# Side-chain substitutions in a minibinder for an ArsR family regulator

The target was a DNA-binding transcriptional regulator of the ArsR family.

Target sequence: MARAATTSDVFNAIAEPRRRDILMLLRSGDRPVNEVAQALGIPQPGASKHLRVLREVGLVQDRRAGKQRVYGLDASGLRTVHEWTGGFERFWNESFERLDAYLQKLKAERAAGDEPGIDDGAGPSGQESGGWR

Starting minibinder sequence: SPFPKEPEGILFSFMDEEGDPKLKKQVESLEEQIKDEKENNKNIDKIIDLQIKLKRKSKEYFQSFMKKMKKMMFGNQ

In silico complex, binder last:
């Protein structure tokens, strides 16, 4: 059975700073596990565990290079993160812009002596804002 | 929303831990001022002004965090 990684699994994998450092390192080329461990300043078994997590979610891939096994970035997993993050960022910014325009209009109307109703539930806390607490 | 969205929830948790602490404190201060004004004074014009400031600062904080995350994951040399 092939392992299925969710978007949440991918983001859990990159939440760890050391795994982000691995991804940054691999941008400059494929590397064997000992070089990853050396660059991160951690024992090789720890680097192997991080690489396994990254491979399981599709962010790195391994291949044989002579007698060594080397790890490199997996473009498909990185594309998914890039597209999701960009889509989420666009949605969030558009929601802020709509809300800001609404509040500015309301402020202008009150300054001019117009007094439209203000409703906390209708204005600033919509789903478009991306769930700020 | 009472239902967590998997990647958004993780992203917001990461933002709470790794976001710009000065911007985070400014957002939290504005949230506290709005809560206090709604509970104690109910000055609608001040609430609107504070909400505008909060949303602008929240956008600043979010954009700063997203820039940091992109640099760490996909950044240039």
């Amino acid at each position: 059975m092939a392992r299925a990684a969710t978007t949440s699994d991918v983001f859990n994998a990159i939440a760890e700073p050391r795994r982000r450092d691995i991804l940054m390192l691999l941008r400059s080329g494929d590397r064997p596990v000992n070089e990853v461990a050396q660059a991160l300043g951690i024992p090789q078994p720890g680097a192997s565990k991080h690489l396994r997590v990254l491979r399981e979610v599709g962010l790195v891939q391994d291949r044989r290079a002579g007698k060594q096994r080397v790890y490199g970035l997996d473009a498909s997993g990185l594309r998914t993160v890039h597209e999701w993050t960009g889509g989420f960022e666009r949605f969030w910014n558009e929601s802020f812009e709509r809300l800001d325009a609404y509040l500015q209009k309301l402020k202008a109307e009150r300054a001019a002596g117009d007094e439209p109703g203000i409703d906390d539930g209708a204005g600033p806390s919509g789903q478009e804002s991306g769930g700020w607490r | 929303s009472p239902f967590p969205k998997e990647p958004e929830g993780i992203l917001f948790s990461f933002m709470d831990e790794e976001g710009d602490p000065k911007l985070k404190k400014q957002v939290e201060s504005l949230e506290e001022q709005i809560k206090d004004e709604k509970e104690n004074n109910k000055n609608i014009d001040k609430i609107i002004d504070l909400q505008i400031k909060l949303k602008r600062k929240s956008k600043e904080y979010f954009q700063s965090f997203m820039k940091k995350m992109k640099k760490m994951m996909f950044g240039n040399q």

All structures and binding outcomes here were model predictions, so experiments might show something different.

Variant 1. Following substitution of phenylalanine 62 to leucine, the target was predicted to be bound less well than by the parent, here the starting design. Phe62, in the binder's third helix, had rested against the target's Phe88, Glu89 and Trp92. The variant could not be placed on the target with confidence, so its contacts were unknown, but the smaller leucine may have been a poor replacement for a ring among aromatic neighbors.

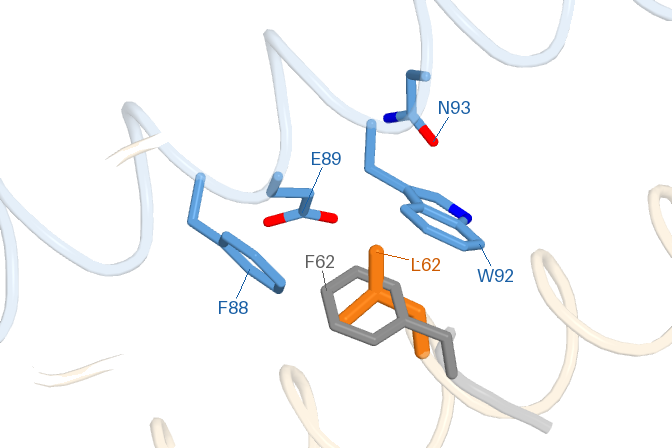
Phenylalanine 62 to leucine, with the old side chain in gray, the new one in orange, and the target's Phe88, Glu89, Trp92 and Asn93 in blue. Dashes in these pictures mark polar contacts in a single prediction; the text goes by what most predictions agree on, which may be fewer bonds.

Variant 2. The computed binding outcome for phenylalanine 62 to tyrosine, compared with the parent, was a loss. Tyrosine kept the ring and added a hydroxyl, and again no reliable bound structure emerged. One reading of both results was that the site by the target's Phe88 and Trp92 needed a full ring but could not accommodate a polar tip.

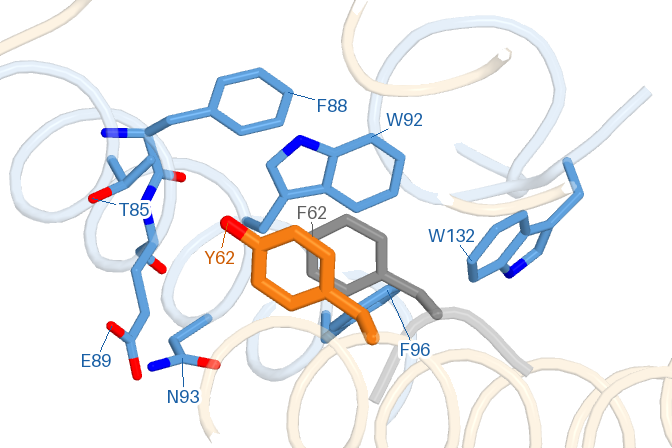
Phenylalanine 62 to tyrosine, among target residues including Phe88, Glu89, Trp92 and Phe96.

Variant 3. Once glutamine 63 was changed to tyrosine, the binder was expected to grip the target more loosely than the parent did. Gln63, in the third helix, had only grazed the target's Asn93. A bulky ring may have fitted this polar spot less well than a flexible amide, but without a trustworthy model of the complex, the contacts could not settle the cause.

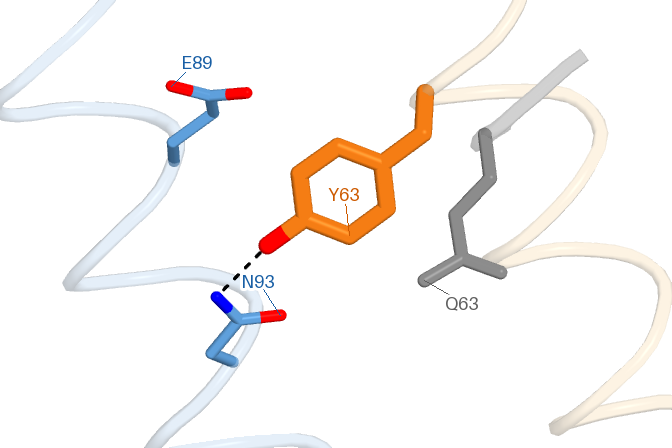
Glutamine 63 to tyrosine, with the target's Glu89 and Asn93.

Variant 4. When phenylalanine 14 to isoleucine was modelled, it came out far ahead of the parent. In the binder's first helix, Phe14 had leaned on the target's Arg20; isoleucine kept that contact and also reached the target's own Ile14. Elsewhere, binder Glu6 and Glu8 gained hydrogen bonds to target Asn12 and Trp92, respectively, and binder Met66 met target Phe88, while binder Met69 left target Thr85. The compact, branched side chain may have let the whole helix seat better. This variant became the parent.

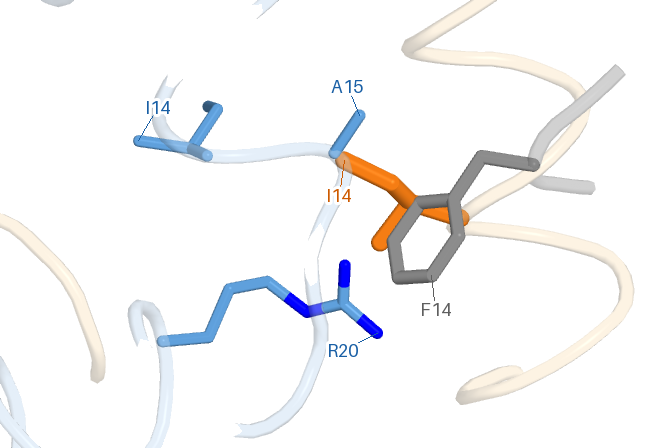
Phenylalanine 14 to isoleucine on the binder, with the target's Ile14, Ala15 and Arg20.

Variant 5. As a variant of the new parent, lysine 55 to threonine was predicted to be a much stronger binder. Lys55, in the third helix, had touched the target's Leu99 and hydrogen-bonded to its Gln127. Thr55 gave up that bond and nestled against target Phe96, Leu99 and Asp100, suggesting that a short, uncharged side chain suited this largely hydrophobic patch. Binder Glu6 also gained a hydrogen bond to target Ser8, while binder Phe12 and Phe62 reached target Arg133 and Trp132, respectively. The substitution was carried forward.

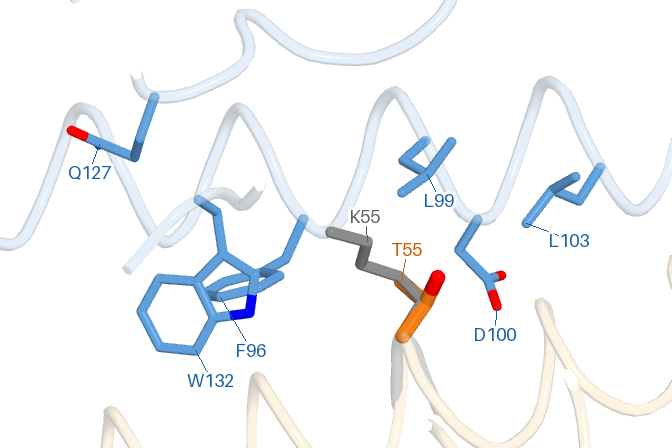
Lysine 55 to threonine, with target residues including Phe96, Leu99, Asp100 and Gln127.

Variant 6. When the binder took on glutamate 17 to tryptophan, the predicted result was a large loss of binding relative to the parent. Glu17, in the first helix, had formed a salt bridge with the target's Arg20. Tryptophan lay against the same arginine but could not pair with its charge, a likely source of the damage. Binder Phe3 also lost target Gly87 and Phe91, and the bond to target Ser8 disappeared. New contacts from binder Met66 and Met69 to target Thr85 did not compensate.

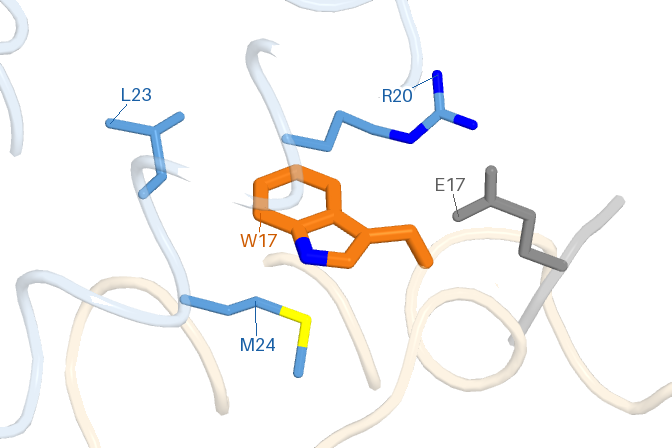
Glutamate 17 to tryptophan, with the old binder overlaid on the new pose beside the target's Arg20, Leu23 and Met24.

Variant 7. Following substitution of phenylalanine 12 to serine, the target was expected to be held less well than by the parent. From the first helix, Phe12 had spanned the target's Phe88, Trp92, Trp132 and Arg133, and serine retained only Trp132. Nearby, binder Glu8 traded packing on target Trp92 for Trp132, which binder Ser58 no longer touched. A small polar residue probably left this aromatic cluster underfilled.

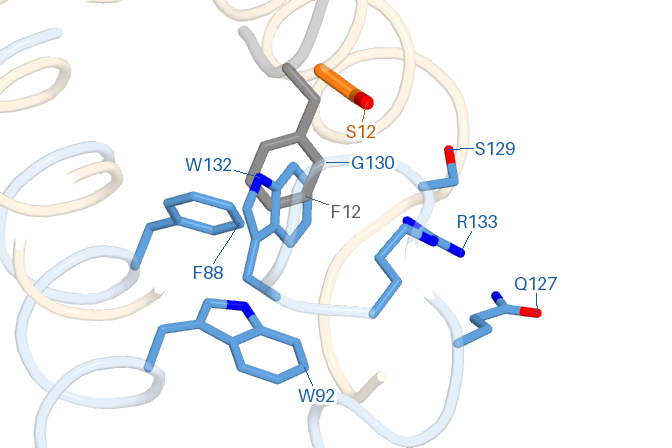
Phenylalanine 12 to serine, with target residues including Phe88, Trp92, Trp132 and Arg133.

Variant 8. The predicted outcome for proline 7 to glutamate, set against the parent, was a wash. Pro7 sat near the start of the first helix, against the target's Thr7, Phe11 and Trp84. Glutamate kept those partners and added a hydrogen bond to the backbone of target Ser8. The cost of drawing a charged group away from water may have offset the new bond, and the parent kept its proline.

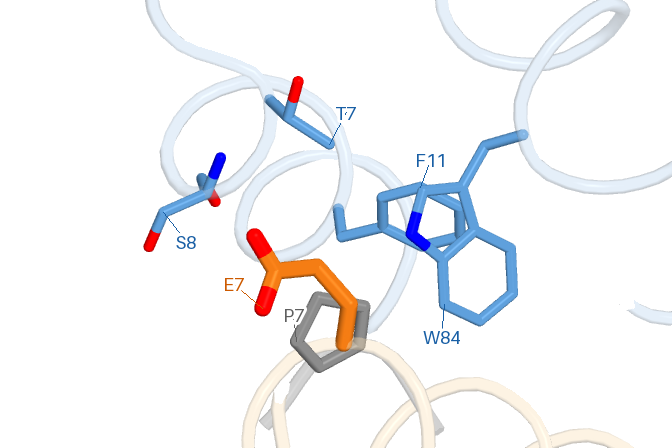
Proline 7 to glutamate, with the target's Thr7, Ser8, Phe11 and Trp84.

Variant 9. Once phenylalanine 74 was changed to leucine, the modelled binder gripped the target about as tightly as the parent did. At the end of the third helix, Phe74 had contacted the target's Leu78, Val81 and His82, with a backbone hydrogen bond to its Arg27. Leucine kept only His82, and backbone bonding to Arg27 shifted from binder residues 73 and 74 to Lys71. The thinner packing carried no evident cost, hinting that this ring contributed little. Phe74 stayed.

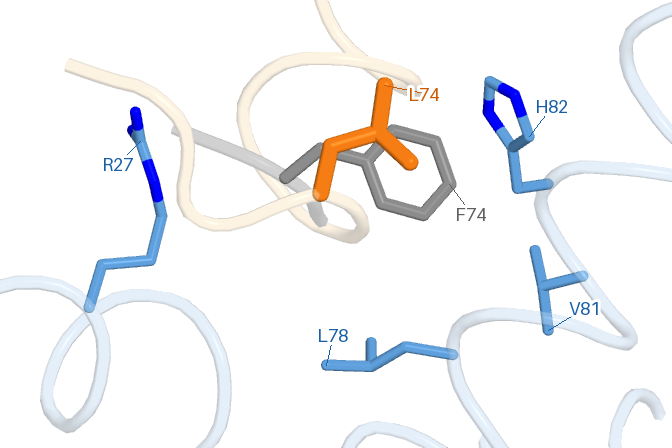
Phenylalanine 74 to leucine, with the target's Arg27, Leu78, Val81 and His82.

Variant 10. When phenylalanine 74 to tryptophan was tried, it came out level with the parent in predicted binding. The larger ring kept the target's Val81 and His82 and reached Thr85, but lost Leu78 and the backbone bond to Arg27. With both a smaller and a larger hydrophobic residue tolerated, the position appeared undemanding about size. The parent was unchanged.

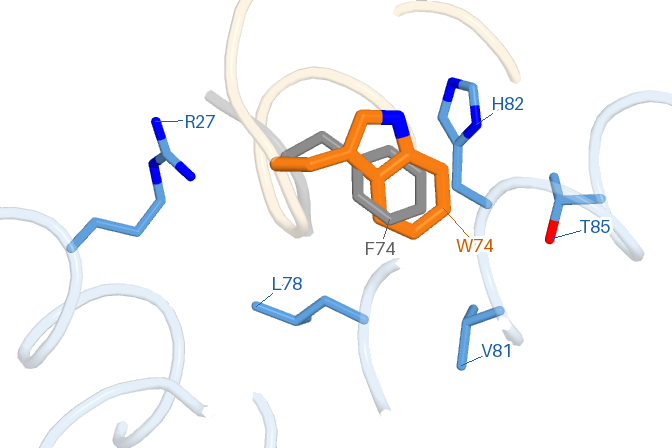
Phenylalanine 74 to tryptophan, with the target's Arg27, Leu78, Val81, His82 and Thr85.

Variant 11. As a variant of the parent, proline 4 to serine was computed to be about as effective a binder. Pro4 lay in the loop before the first helix and had no lasting contact with the target, while serine merely brushed target Ser8. Neither residue seemed engaged enough to matter, and serine was not adopted.

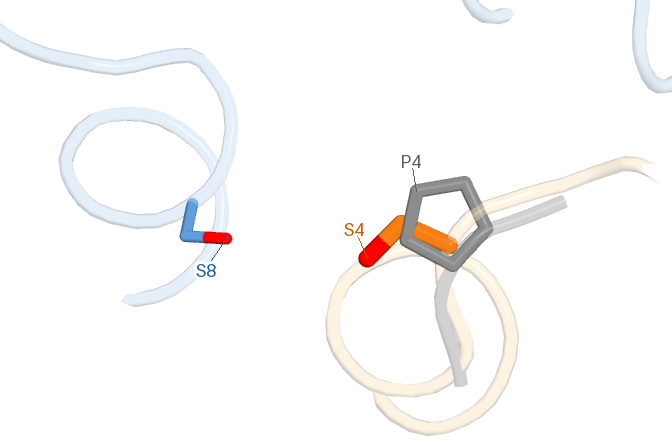
Proline 4 to serine, with the target's Ser8.

Variant 12. When the binder took on isoleucine 10 to proline, the result was weaker predicted binding than the parent's. Ile10, in the first helix, had covered the target's Phe11, Asn12 and Ala15, and proline no longer reached Ala15. Hydrogen bonds from binder Glu6 to target Ser8 and Asn12 vanished, as did the one from binder Glu8 to target Trp92. Lacking the backbone amide hydrogen that helices rely on, proline may have distorted this stretch and displaced its neighbors.

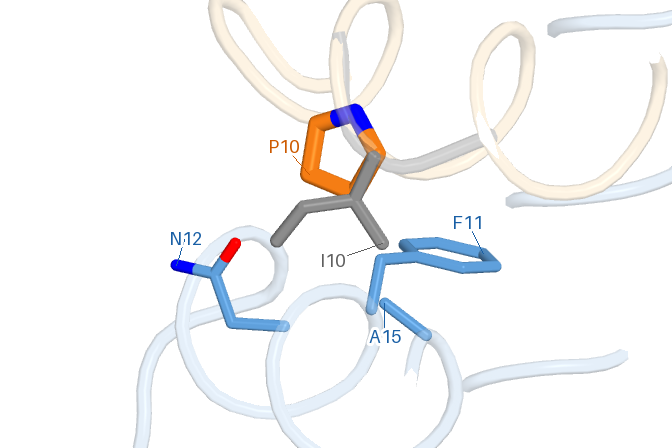
Isoleucine 10 to proline, with the target's Phe11, Asn12 and Ala15.

Variant 13. Following substitution of glycine 75 to glutamate, the target was predicted to be bound about as well as by the parent. Gly75, in the loop after the third helix, had made only glancing contact with the target's Arg27. Glutamate formed a backbone hydrogen bond with that arginine, but binder Glu6 lost its bond to target Ser8 and binder Ile52 lost target Lys107. These small changes may have cancelled out, and glycine was retained.

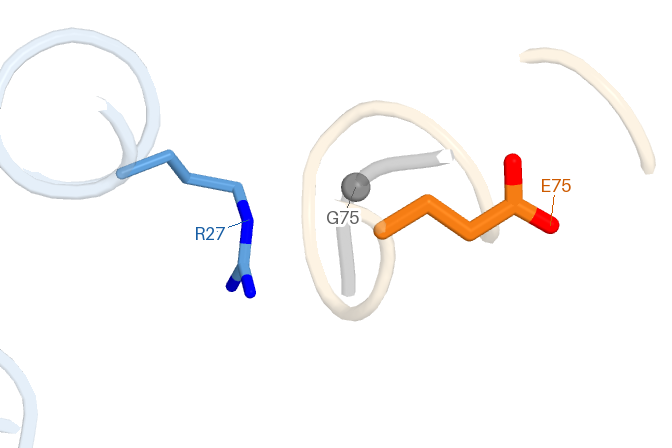
Glycine 75 to glutamate, with the target's Arg27.

Variant 14. The modelled outcome for isoleucine 44 to aspartate, compared with the parent, was essentially a draw. Early in the third helix, Ile44 had lain against the target's Arg110. Aspartate offered a complementary charge, yet it only skimmed target Arg110 and Ile118 and formed no salt bridge. Binder Leu54 picked up target Ser129 as binder Ile52 lost target Lys107. Position 44 was probably too peripheral to count for much, and it remained isoleucine.

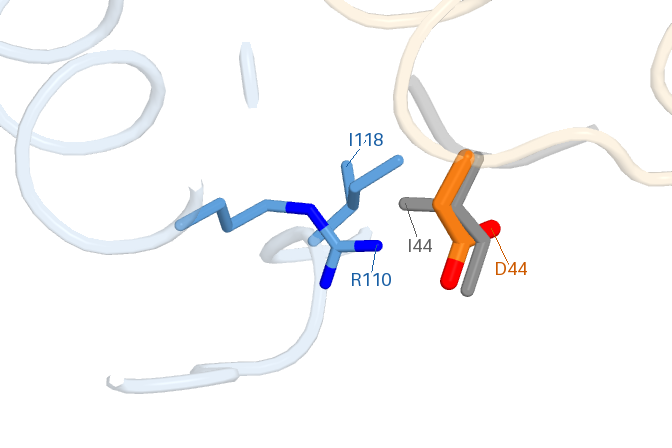
Isoleucine 44 to aspartate, with the target's Arg110 and Ile118.

Variant 15. Once methionine 69 was changed to phenylalanine, the binder was predicted to grip the target more tightly than the parent did. Met69, late in the third helix, had scarcely reached the target's Ile14. Phenylalanine settled against target Ile14, Val81 and Thr85, so the broad, rigid ring probably filled a mostly nonpolar hollow that methionine had left open. This variant became the parent.

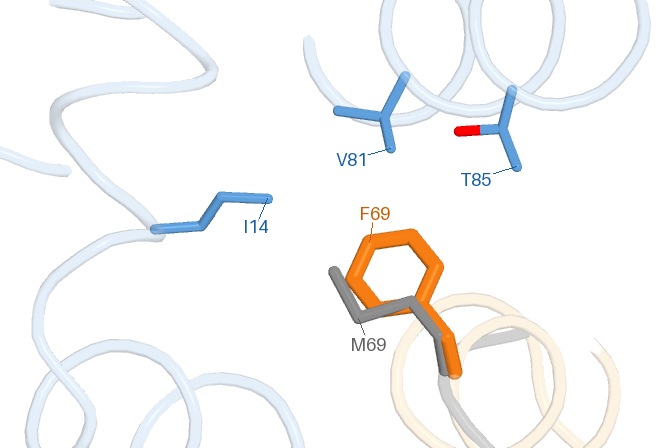
Methionine 69 to phenylalanine, with the target's Ile14, Val81 and Thr85.

Variant 16. When the binder took on glutamate 8 to methionine, the computed result was no real change in binding from the parent. Glu8, in the first helix, had rested on the target's Phe88 and hydrogen-bonded to its Trp92. Methionine packed against both rings without that bond, while binder Phe69 lost target Val81. Nonpolar contact apparently made an even trade for the polar one, and the substitution was not kept.

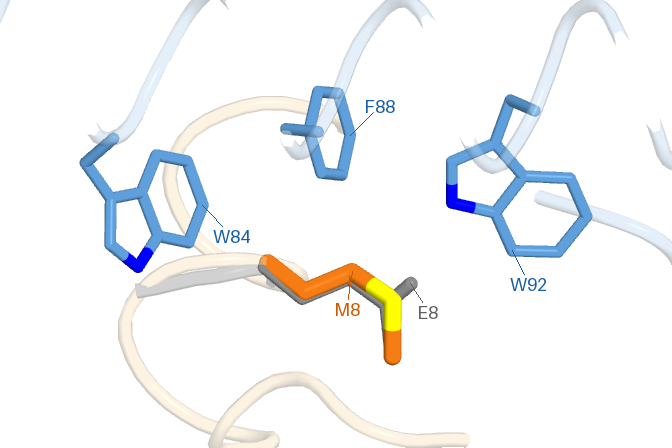
Glutamate 8 to methionine, with the target's Trp84, Phe88 and Trp92.

The best design overall was variant 15, which combined phenylalanine 14 to isoleucine, lysine 55 to threonine and methionine 69 to phenylalanine. It was predicted to bind far better than the starting design, and its interface was modelled with confidence.

Final sequence: SPFPKEPEGILFSIMDEEGDPKLKKQVESLEEQIKDEKENNKNIDKIIDLQIKLTRKSKEYFQSFMKKFKKMMFGNQ

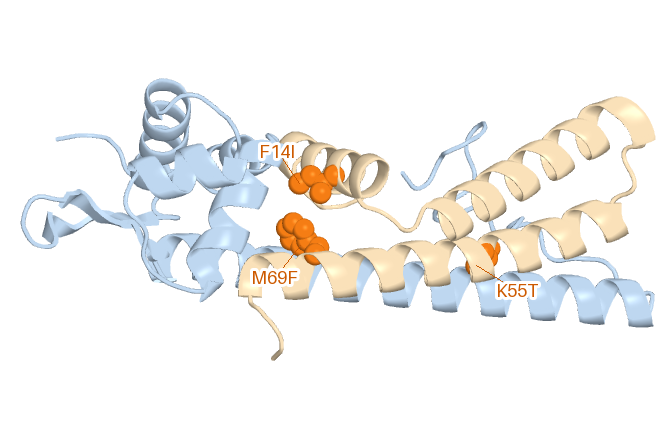
The whole final complex, with the target in pale blue, the binder in pale orange and the side chains that differ from the start as orange spheres.

For this target, the predictions favored closely fitted side chains along the binder's first and third helices. Compact, branched residues did best at two sites: isoleucine at 14, against target Ile14 and Arg20, and threonine at 55, against target Phe96, Leu99 and Asp100. Phenylalanine was preferred at 12 and 62, facing the target's Phe88, Trp92 and Trp132, and at 69, facing its Ile14, Val81 and Thr85. Isoleucine at 10 and a glutamate at 17 to pair with target Arg20 were also worth keeping. Further salt bridges linked the third helix to target Glu89, Glu97, Asp100, Lys107 and Arg110, though no variant probed them directly.

The predictions argued against leucine or tyrosine at binder position 62, tyrosine at 63, serine at 12, proline at 10 and, most strongly, tryptophan in place of the charge at 17. Positions 4, 7, 8, 44, 74 and 75 tolerated the substitutions tried but gained nothing from them, even where a new hydrogen bond appeared. The predicted gains came where a side chain's size and shape seemed to match a largely hydrophobic patch, whether that meant going smaller or larger.